The binder covers a surface on a pyridoxamine 5'-phosphate oxidase family protein from Paenibacillaceae, made up of several strands and the loops and helices beside them. It is a minibinder of 74 residues and lays two helices across this site. All structures and changes in binding described here come from computation, not from measurement.

Target sequence: MLTGAVRTAMEGVFPVNIVTCSCEGIPNSTLLSQVWYVDERHIALSDQYLNKTRVNLMGNPNALLRIYGEDLRTFDLRIEYLRTETSGEVFKQMALKLEAIASYMGMLDRFVLRGADIYKVLEVRERTHYWKREEEE

Starting design: GRRRRAYRRALRNIVLYEALTIRLIFLFRAAKAREALYAESGSEEDAAEVERLKRQIRDVWNIPIDLMIEEENQ

Modelled complex:
């Protein structure tokens, strides 16, 4: 499931976009600093400042994640929140990656990882961009 | 209603966040390309451009972080 170009996109150092909803269907969209490949059906997302999104996920574990590759290929992942890890190998690796990104830019004080949110990946779809669609016609 | 406003805000945020991410992608690509030129040239001009691009990446990356904090606490 998480293979090829989508996995390559996840290895990038760019923010990702997550959409969540309350149990009443009130949507919210926010940014996350990092996505991490766990295995073919699981990912971890960074928790640095989550609040409203955390409340949504506690009541409704369904979310939509959009990730961007360096080649601009873009993927929408339908995901289900499982748990948060604040220790262990996944958490340690995410913290190291976040530190490396922050160090490159001189922003270590802005990139502190509170937790690694583990999700099951239910579906992966590559998004067709408007400009690519016109070129193909 | 409240649901309609939330949908409109979420859509606006998706568009804004995508634009910022794409800008970061291009800045990272430019910085890496110039780092490669500097590795070959050793020139002060290339080194200065690398540092300028890194500053731009930092400045742009602060926008998503600030927006993330703001959105999460509204």
């Amino acid at each position: 499931m998480l293979t090829g170009a989508v996995r390559t996109a996840m290895e990038g150092v760019f923010p990702v976009n997550i959409v969540t909803c309350s149990c009443e269907g009130i949507p919210n969209s926010t940014l996350l600093s990092q996505v991490w490949y766990v295995d073919e059906r699981h990912i971890a997302l960074s928790d640095q400042y989550l609040n409203k999104t955390r409340v949504n996920l506690m009541g409704n574990p369904n979310a939509l994640l959009r990730i961007y590759g360096e080649d601009l290929r873009t993927f929408d992942l339908r995901i289900e929140y499982l748990r948060t890890e604040t220790s262990g190998e996944v958490f340690k690796q995410m913290a190291l990656k976040l530190e490396a990104i922050a160090s490159y830019m001189g922003m270590l004080d802005r990139f502190v990882l509170r937790g690694a949110d583990i999700y099951k990946v239910l579906e992966v779809r590559e998004r067709t961009h408007y400009w690519k669609r016109e070129e193909e016609e | 209603g409240r649901r309609r406003r939330a949908y409109r805000r979420a859509l606006r945020n998706i568009v804004l966040y995508e634009a910022l991410t794409i800008r970061l992608i291009f800045l990272f690509r430019a910085a890496k390309a110039r780092e490669a030129l500097y590795a070959e040239s050793g020139s002060e001009e290339d080194a200065a451009e690398v540092e300028r691009l890194k500053r731009q990446i930092r400045d742009v990356w602060n926008i998503p972080i600030d927006l993330m904090i703001e959105e999460e606490n509204q």

Each mutant is built from and compared with the template, meaning the best design so far. Substitutions are always in the binder.

F28M, in the first helix, is predicted to be damaging. The phenylalanine lies against the target's V13, F14 and Y104, while methionine reaches only F14. A flexible chain probably covers this hydrophobic patch less well than a flat ring. The starting design remains the template.

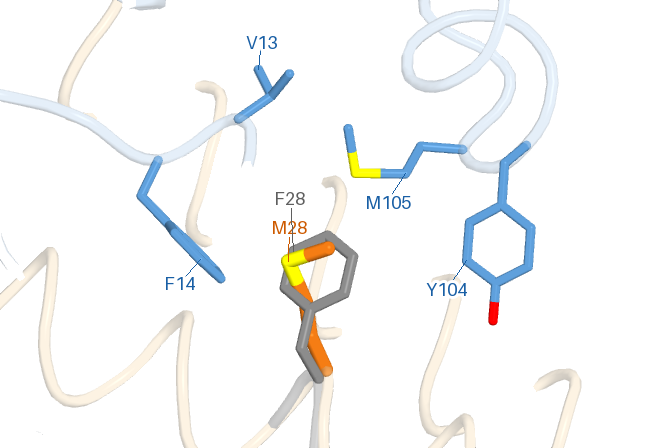
F28M near target V13, F14 and Y104, with the old side chain gray, the new one orange and target residues blue. Here and below, any dashes link polar atoms that lie close in one sampled model; the text follows the consensus of the predictions, so the two can differ.

For I14F with F28Y, both in the first helix, the predicted effect is positive. Isoleucine 14 meets only the target's V19. Phenylalanine extends to N17, S29 and R66 as well, and its backbone hydrogen-bonds to N17. Tyrosine 28 retains target V13, F14 and Y104. Broader coverage of the strands may help, but neither substitution is tested alone. This mutant becomes the template.

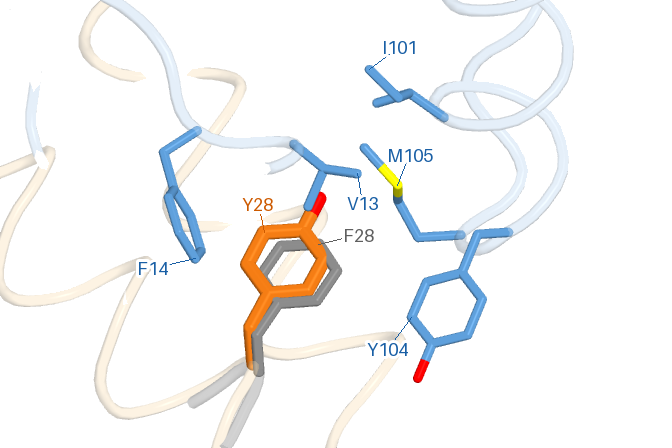
F28Y with target V13, F14 and Y104.

Y28N is predicted to be damaging. Asparagine stays against the target's F14 and finds a hydrogen bond to E70, but gives up V13 and Y104. As with methionine, the likely cost is the missing aromatic ring, which the new polar contact does not repay.

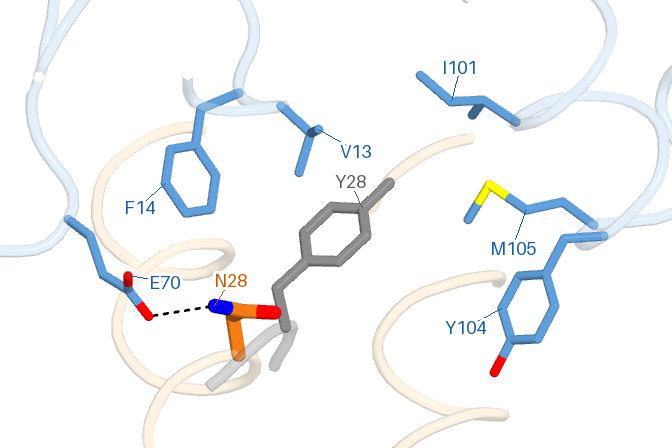
Y28N with target V13, F14, E70 and Y104.

E72Y, near the end of the second helix, has a neutral predicted effect. The glutamate hydrogen-bonds to target N28, T30 and T53 and to the backbone from N51 to T53. Tyrosine abandons this network and rests against target Y49 and R114. The ring contacts may compensate, so even an elaborate polar network can be replaceable. The template keeps E72.

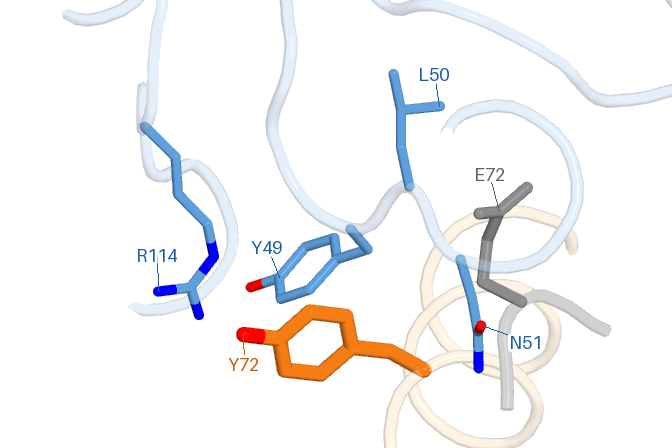
E72Y with target Y49, N51 and R114, the old binder overlaid on the new pose.

Next door, E71Y is predicted to be tolerated, and the template stays the same. Glutamate forms a salt bridge and a backbone hydrogen bond with the target's K52, which tyrosine only grazes. This charge pair seems to contribute little, as is common where water competes for the charges.

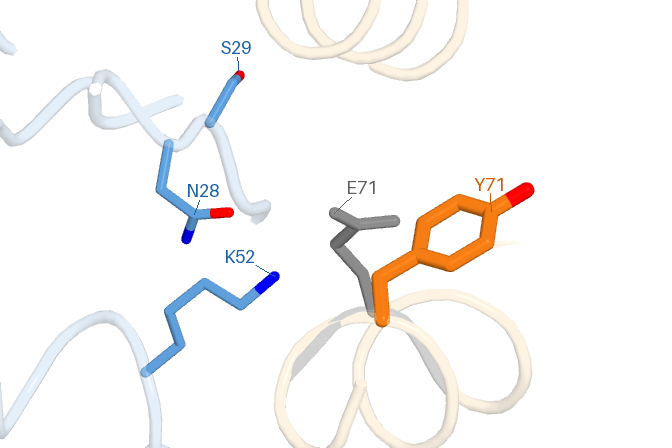
E71Y with target N28, S29 and K52.

At the binder's C terminus, N73V with Q74E has a negative predicted effect. Valine cannot make the asparagine's side-chain hydrogen bond to target N51, and residue 74 hardly reaches target K52 in either form. The lost bond is a plausible cause, although the added charge could also matter.

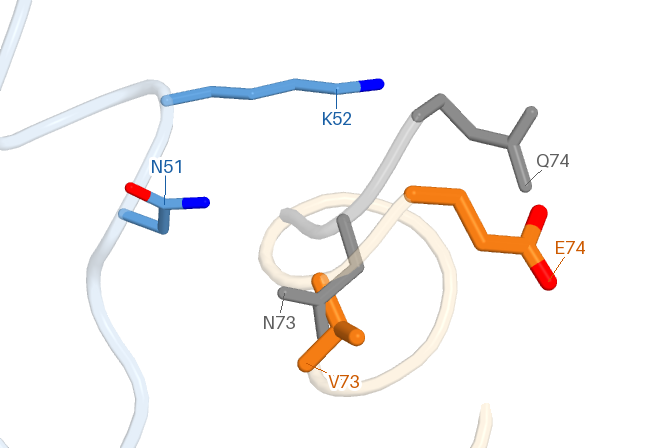
N73V and Q74E with target N51 and K52.

The predicted effect of Y17V, in the first helix, is negative. Valine meets the same target residues as tyrosine, N17, T30 and L31, so the contacts alone do not explain it. A smaller side chain may bury less of the strand surface, and valine's branching also suits a helix poorly.

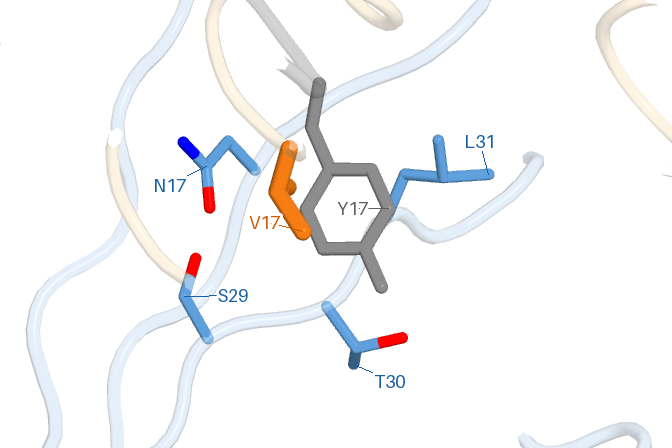
Y17V with target N17, T30 and L31.

P64A, within the second helix, is predicted to be advantageous. Proline sits against the target's L31 and alanine only skims it, so better contact here is an unlikely explanation. Proline lacks the amide hydrogen needed for helical hydrogen bonding, and alanine may let the helix form more regularly. The template now carries I14F, F28Y and P64A.

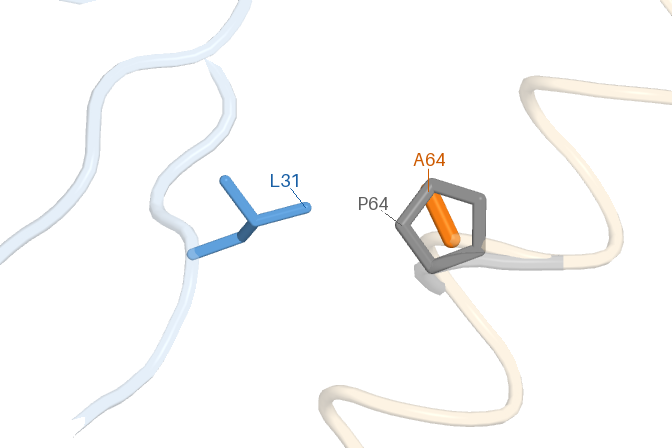
P64A with target L31.

Combining A6V in the first helix with E72R in the second is predicted to be damaging. Residue 6 remains at the fringe of target I26 and P27. Arginine contacts target Y49 and N51 but loses the glutamate's bonds to K52 and T53, and the binder's E71 loses its salt bridge. Tyrosine at 72 gave up these bonds without penalty, so a positive charge near target K52 may be the problem, though A6V could contribute.

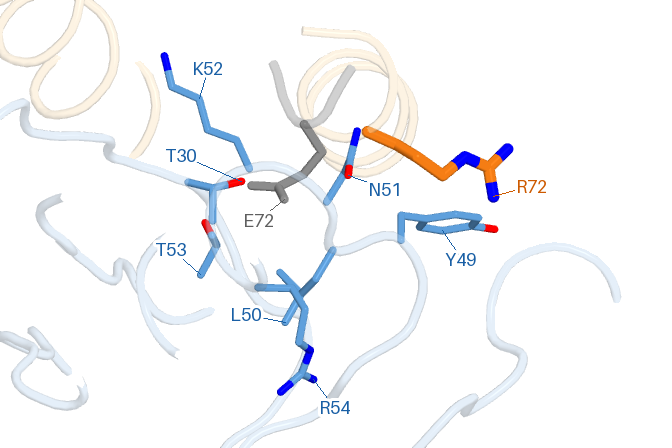
E72R with target Y49, N51, K52 and T53.

E18Y together with E72W has a strongly negative predicted effect. In the first helix, glutamate 18 forms a salt bridge with target R66 and a hydrogen bond with Y68, whereas tyrosine merely leans on Y68. Tryptophan 72 keeps only a backbone hydrogen bond to target N51. Polar contacts disappear from both helices at once, and the cost cannot be divided between them.

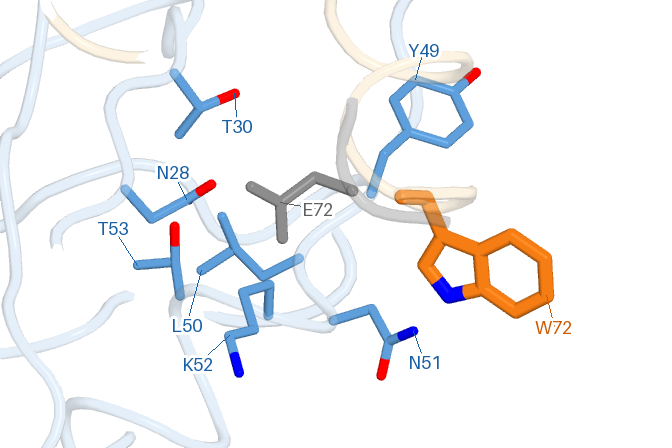
E72W with target N51, K52 and T53.

For W61M with I69D, both in the second helix, the predicted effect is negative. Tryptophan spans the target's P15, S33, M105, M107 and F111, and methionine no longer reaches P15 or S33. Aspartate 69 loses the isoleucine's contact with target Y49 and finds no lasting partner. Either loss of nonpolar contact could be responsible.

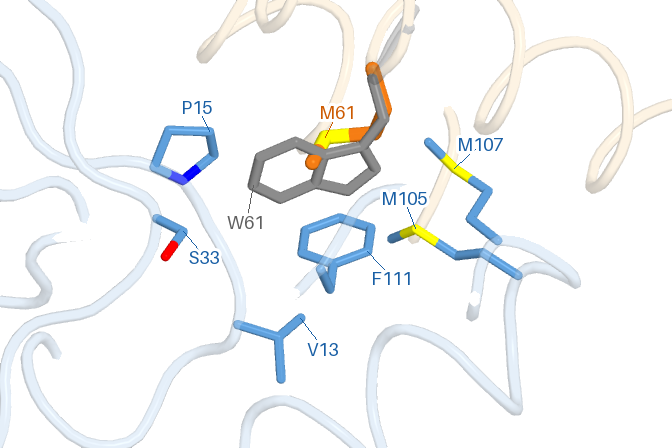
W61M with target P15, S33, M105, M107 and F111.

T21F in the first helix, paired with R58S in the second, is predicted to be damaging. Phenylalanine adds target V16, N17 and L31 to the threonine's P15 and Y68, while serine still meets M105 and M107. The ring may crowd the interface, or serine may cover the methionines less well than arginine's long chain. A wider set of contacts is no guarantee of a gain.

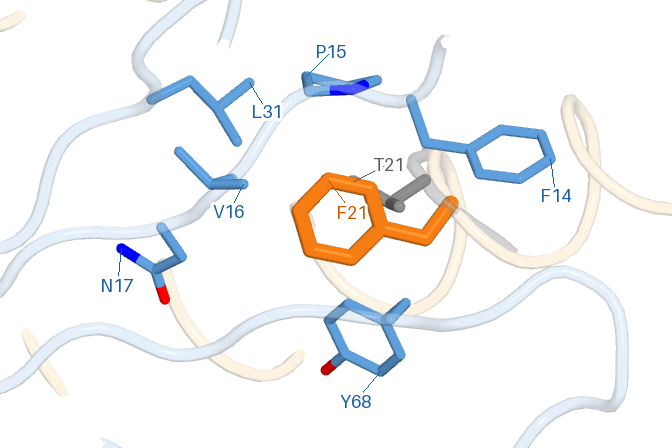
T21F with target P15, V16, N17, L31 and Y68.

E71Q makes no appreciable difference to predicted binding and is not kept. Glutamine is close to glutamate in size but uncharged, and it largely lets go of the target's K52. This agrees with E71Y in suggesting that the salt bridge is dispensable.

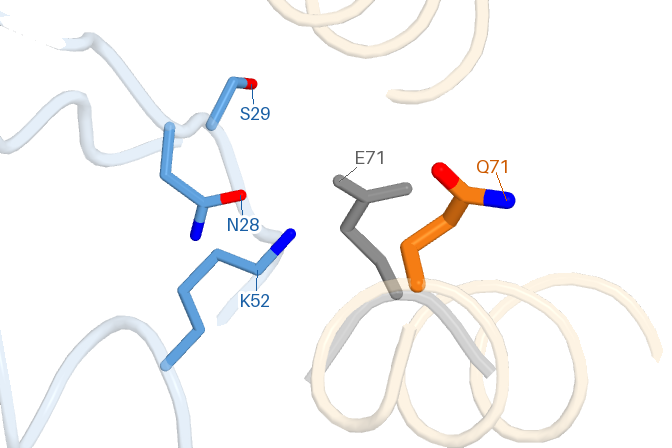
E71Q with target N28, S29 and K52.

F14I with Y28F, which restores both starting residues, is predicted to be tolerated. Isoleucine falls back to target V19 alone, and phenylalanine 28 holds V13 and F14 while trading Y104 for E70. The earlier advantage of the opposite exchange is not evident with A64 present, so it may depend on context. The template retains F14 and Y28.

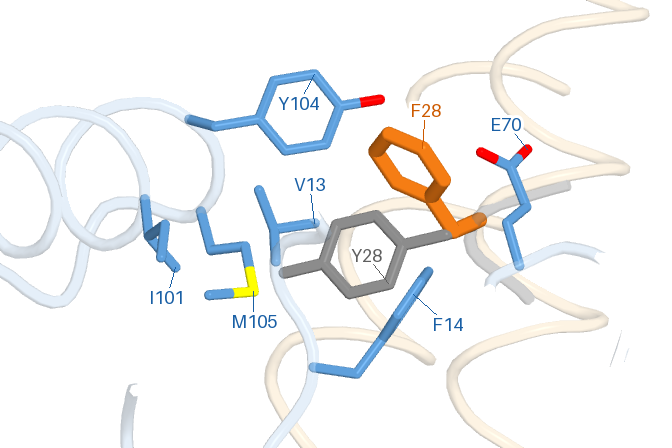
Y28F with target V13, F14, E70 and Y104.

The predicted effect of A6Q with F26Y, both in the first helix, is neutral. Glutamine settles against the target's I26, which alanine only approaches, while tyrosine draws away from L72, the phenylalanine's partner. Both positions may be peripheral, or the changes may cancel. Neither is carried forward.

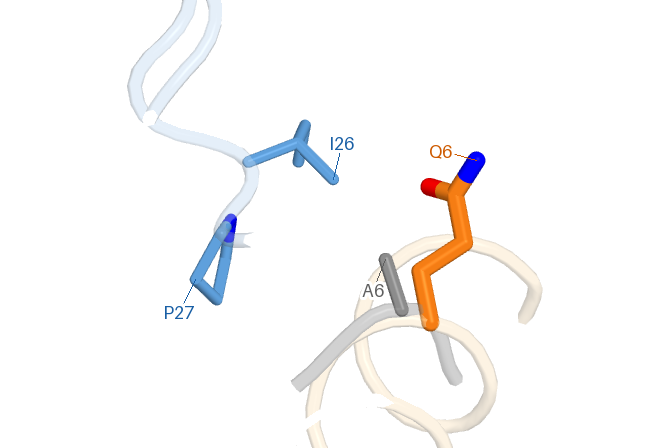
A6Q with target I26 and P27.

I25R, in the first helix, is predicted to be severely damaging. Isoleucine nestles among the target's F14, E70 and L72. Arginine keeps F14 and E70, adds G69 and hydrogen-bonds to the Y68 backbone, but loses L72. The binder's F26, Y28 and R29 also lose contacts. A long, charged side chain probably fits this largely nonpolar spot badly and unsettles its neighbors.

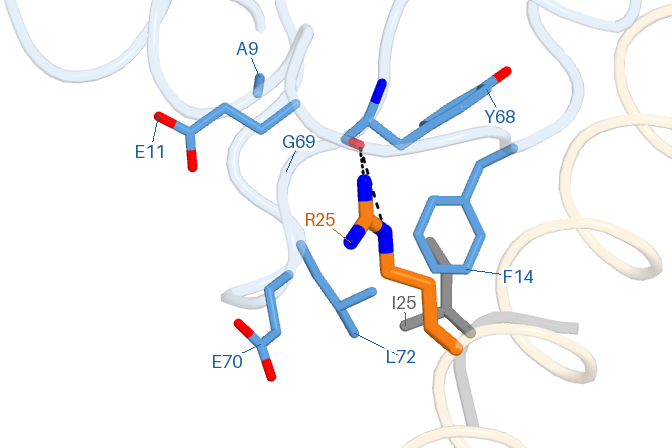
I25R with target F14, Y68, G69, E70 and L72.

In the second helix, I65L is predicted to be tolerated without improving on the template. Leucine keeps the isoleucine's contacts with target R110 and F111 and drops Y49. Similar size and hydrophobicity appear to matter more here than exact branching.

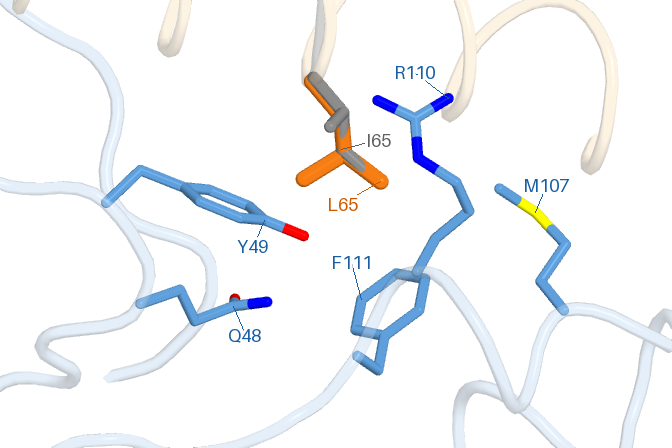
I65L with target Y49, R110 and F111.

A10V, in the first helix, leaves predicted binding about the same and is not adopted. Valine adds target S29 to the alanine's P27 and N28. Meanwhile the binder's E18 switches its salt bridge from target R66 to R127. There seems to be room for a slightly larger side chain, with no net benefit.

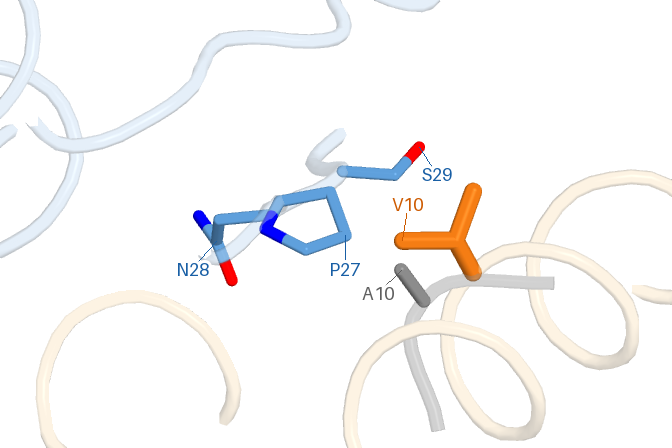
A10V with target P27, N28 and S29.

The best design overall carries I14F, F28Y and P64A. It is predicted to bind better than the starting design, and its interface is modelled with confidence.

Final design: GRRRRAYRRALRNFVLYEALTIRLIFLYRAAKAREALYAESGSEEDAAEVERLKRQIRDVWNIAIDLMIEEENQ

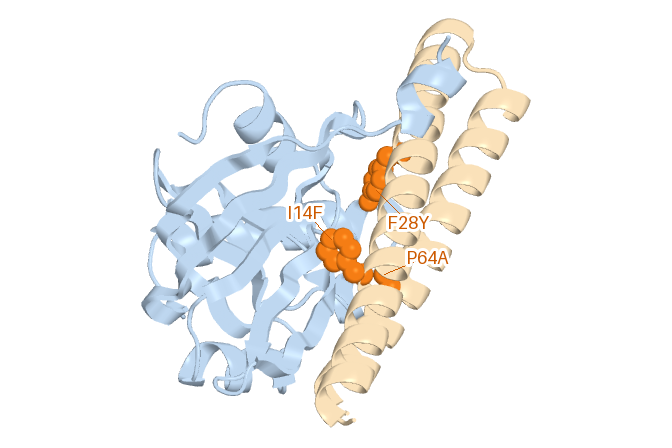
The final complex, with the target pale blue, the binder pale orange and side chains that differ from the start as orange spheres.

Against this target, the predictions favor a first helix with well-fitted nonpolar side chains. Position 28 prefers an aromatic ring over target V13, F14 and Y104, position 25 isoleucine beside target F14 and L72, and position 17 tyrosine along the strands. Phenylalanine at 14 is compatible but not required. In the second helix, alanine is favored over proline at 64, and either isoleucine or leucine suits 65.

Evidence from paired substitutions is less certain. It supports keeping the binder's W61 against target P15, M105, M107 and F111, its I69 on Y49, its E18 near R66 and Y68, and its N73 by N51, along with T21 and R58. Position 71 needs no charge, and 72 accepts glutamate or tyrosine, although the mutants with arginine or tryptophan there fare worse in the predictions. The clearest things to avoid are arginine at 25, loss of the ring at 17 or 28, and proline inside the second helix.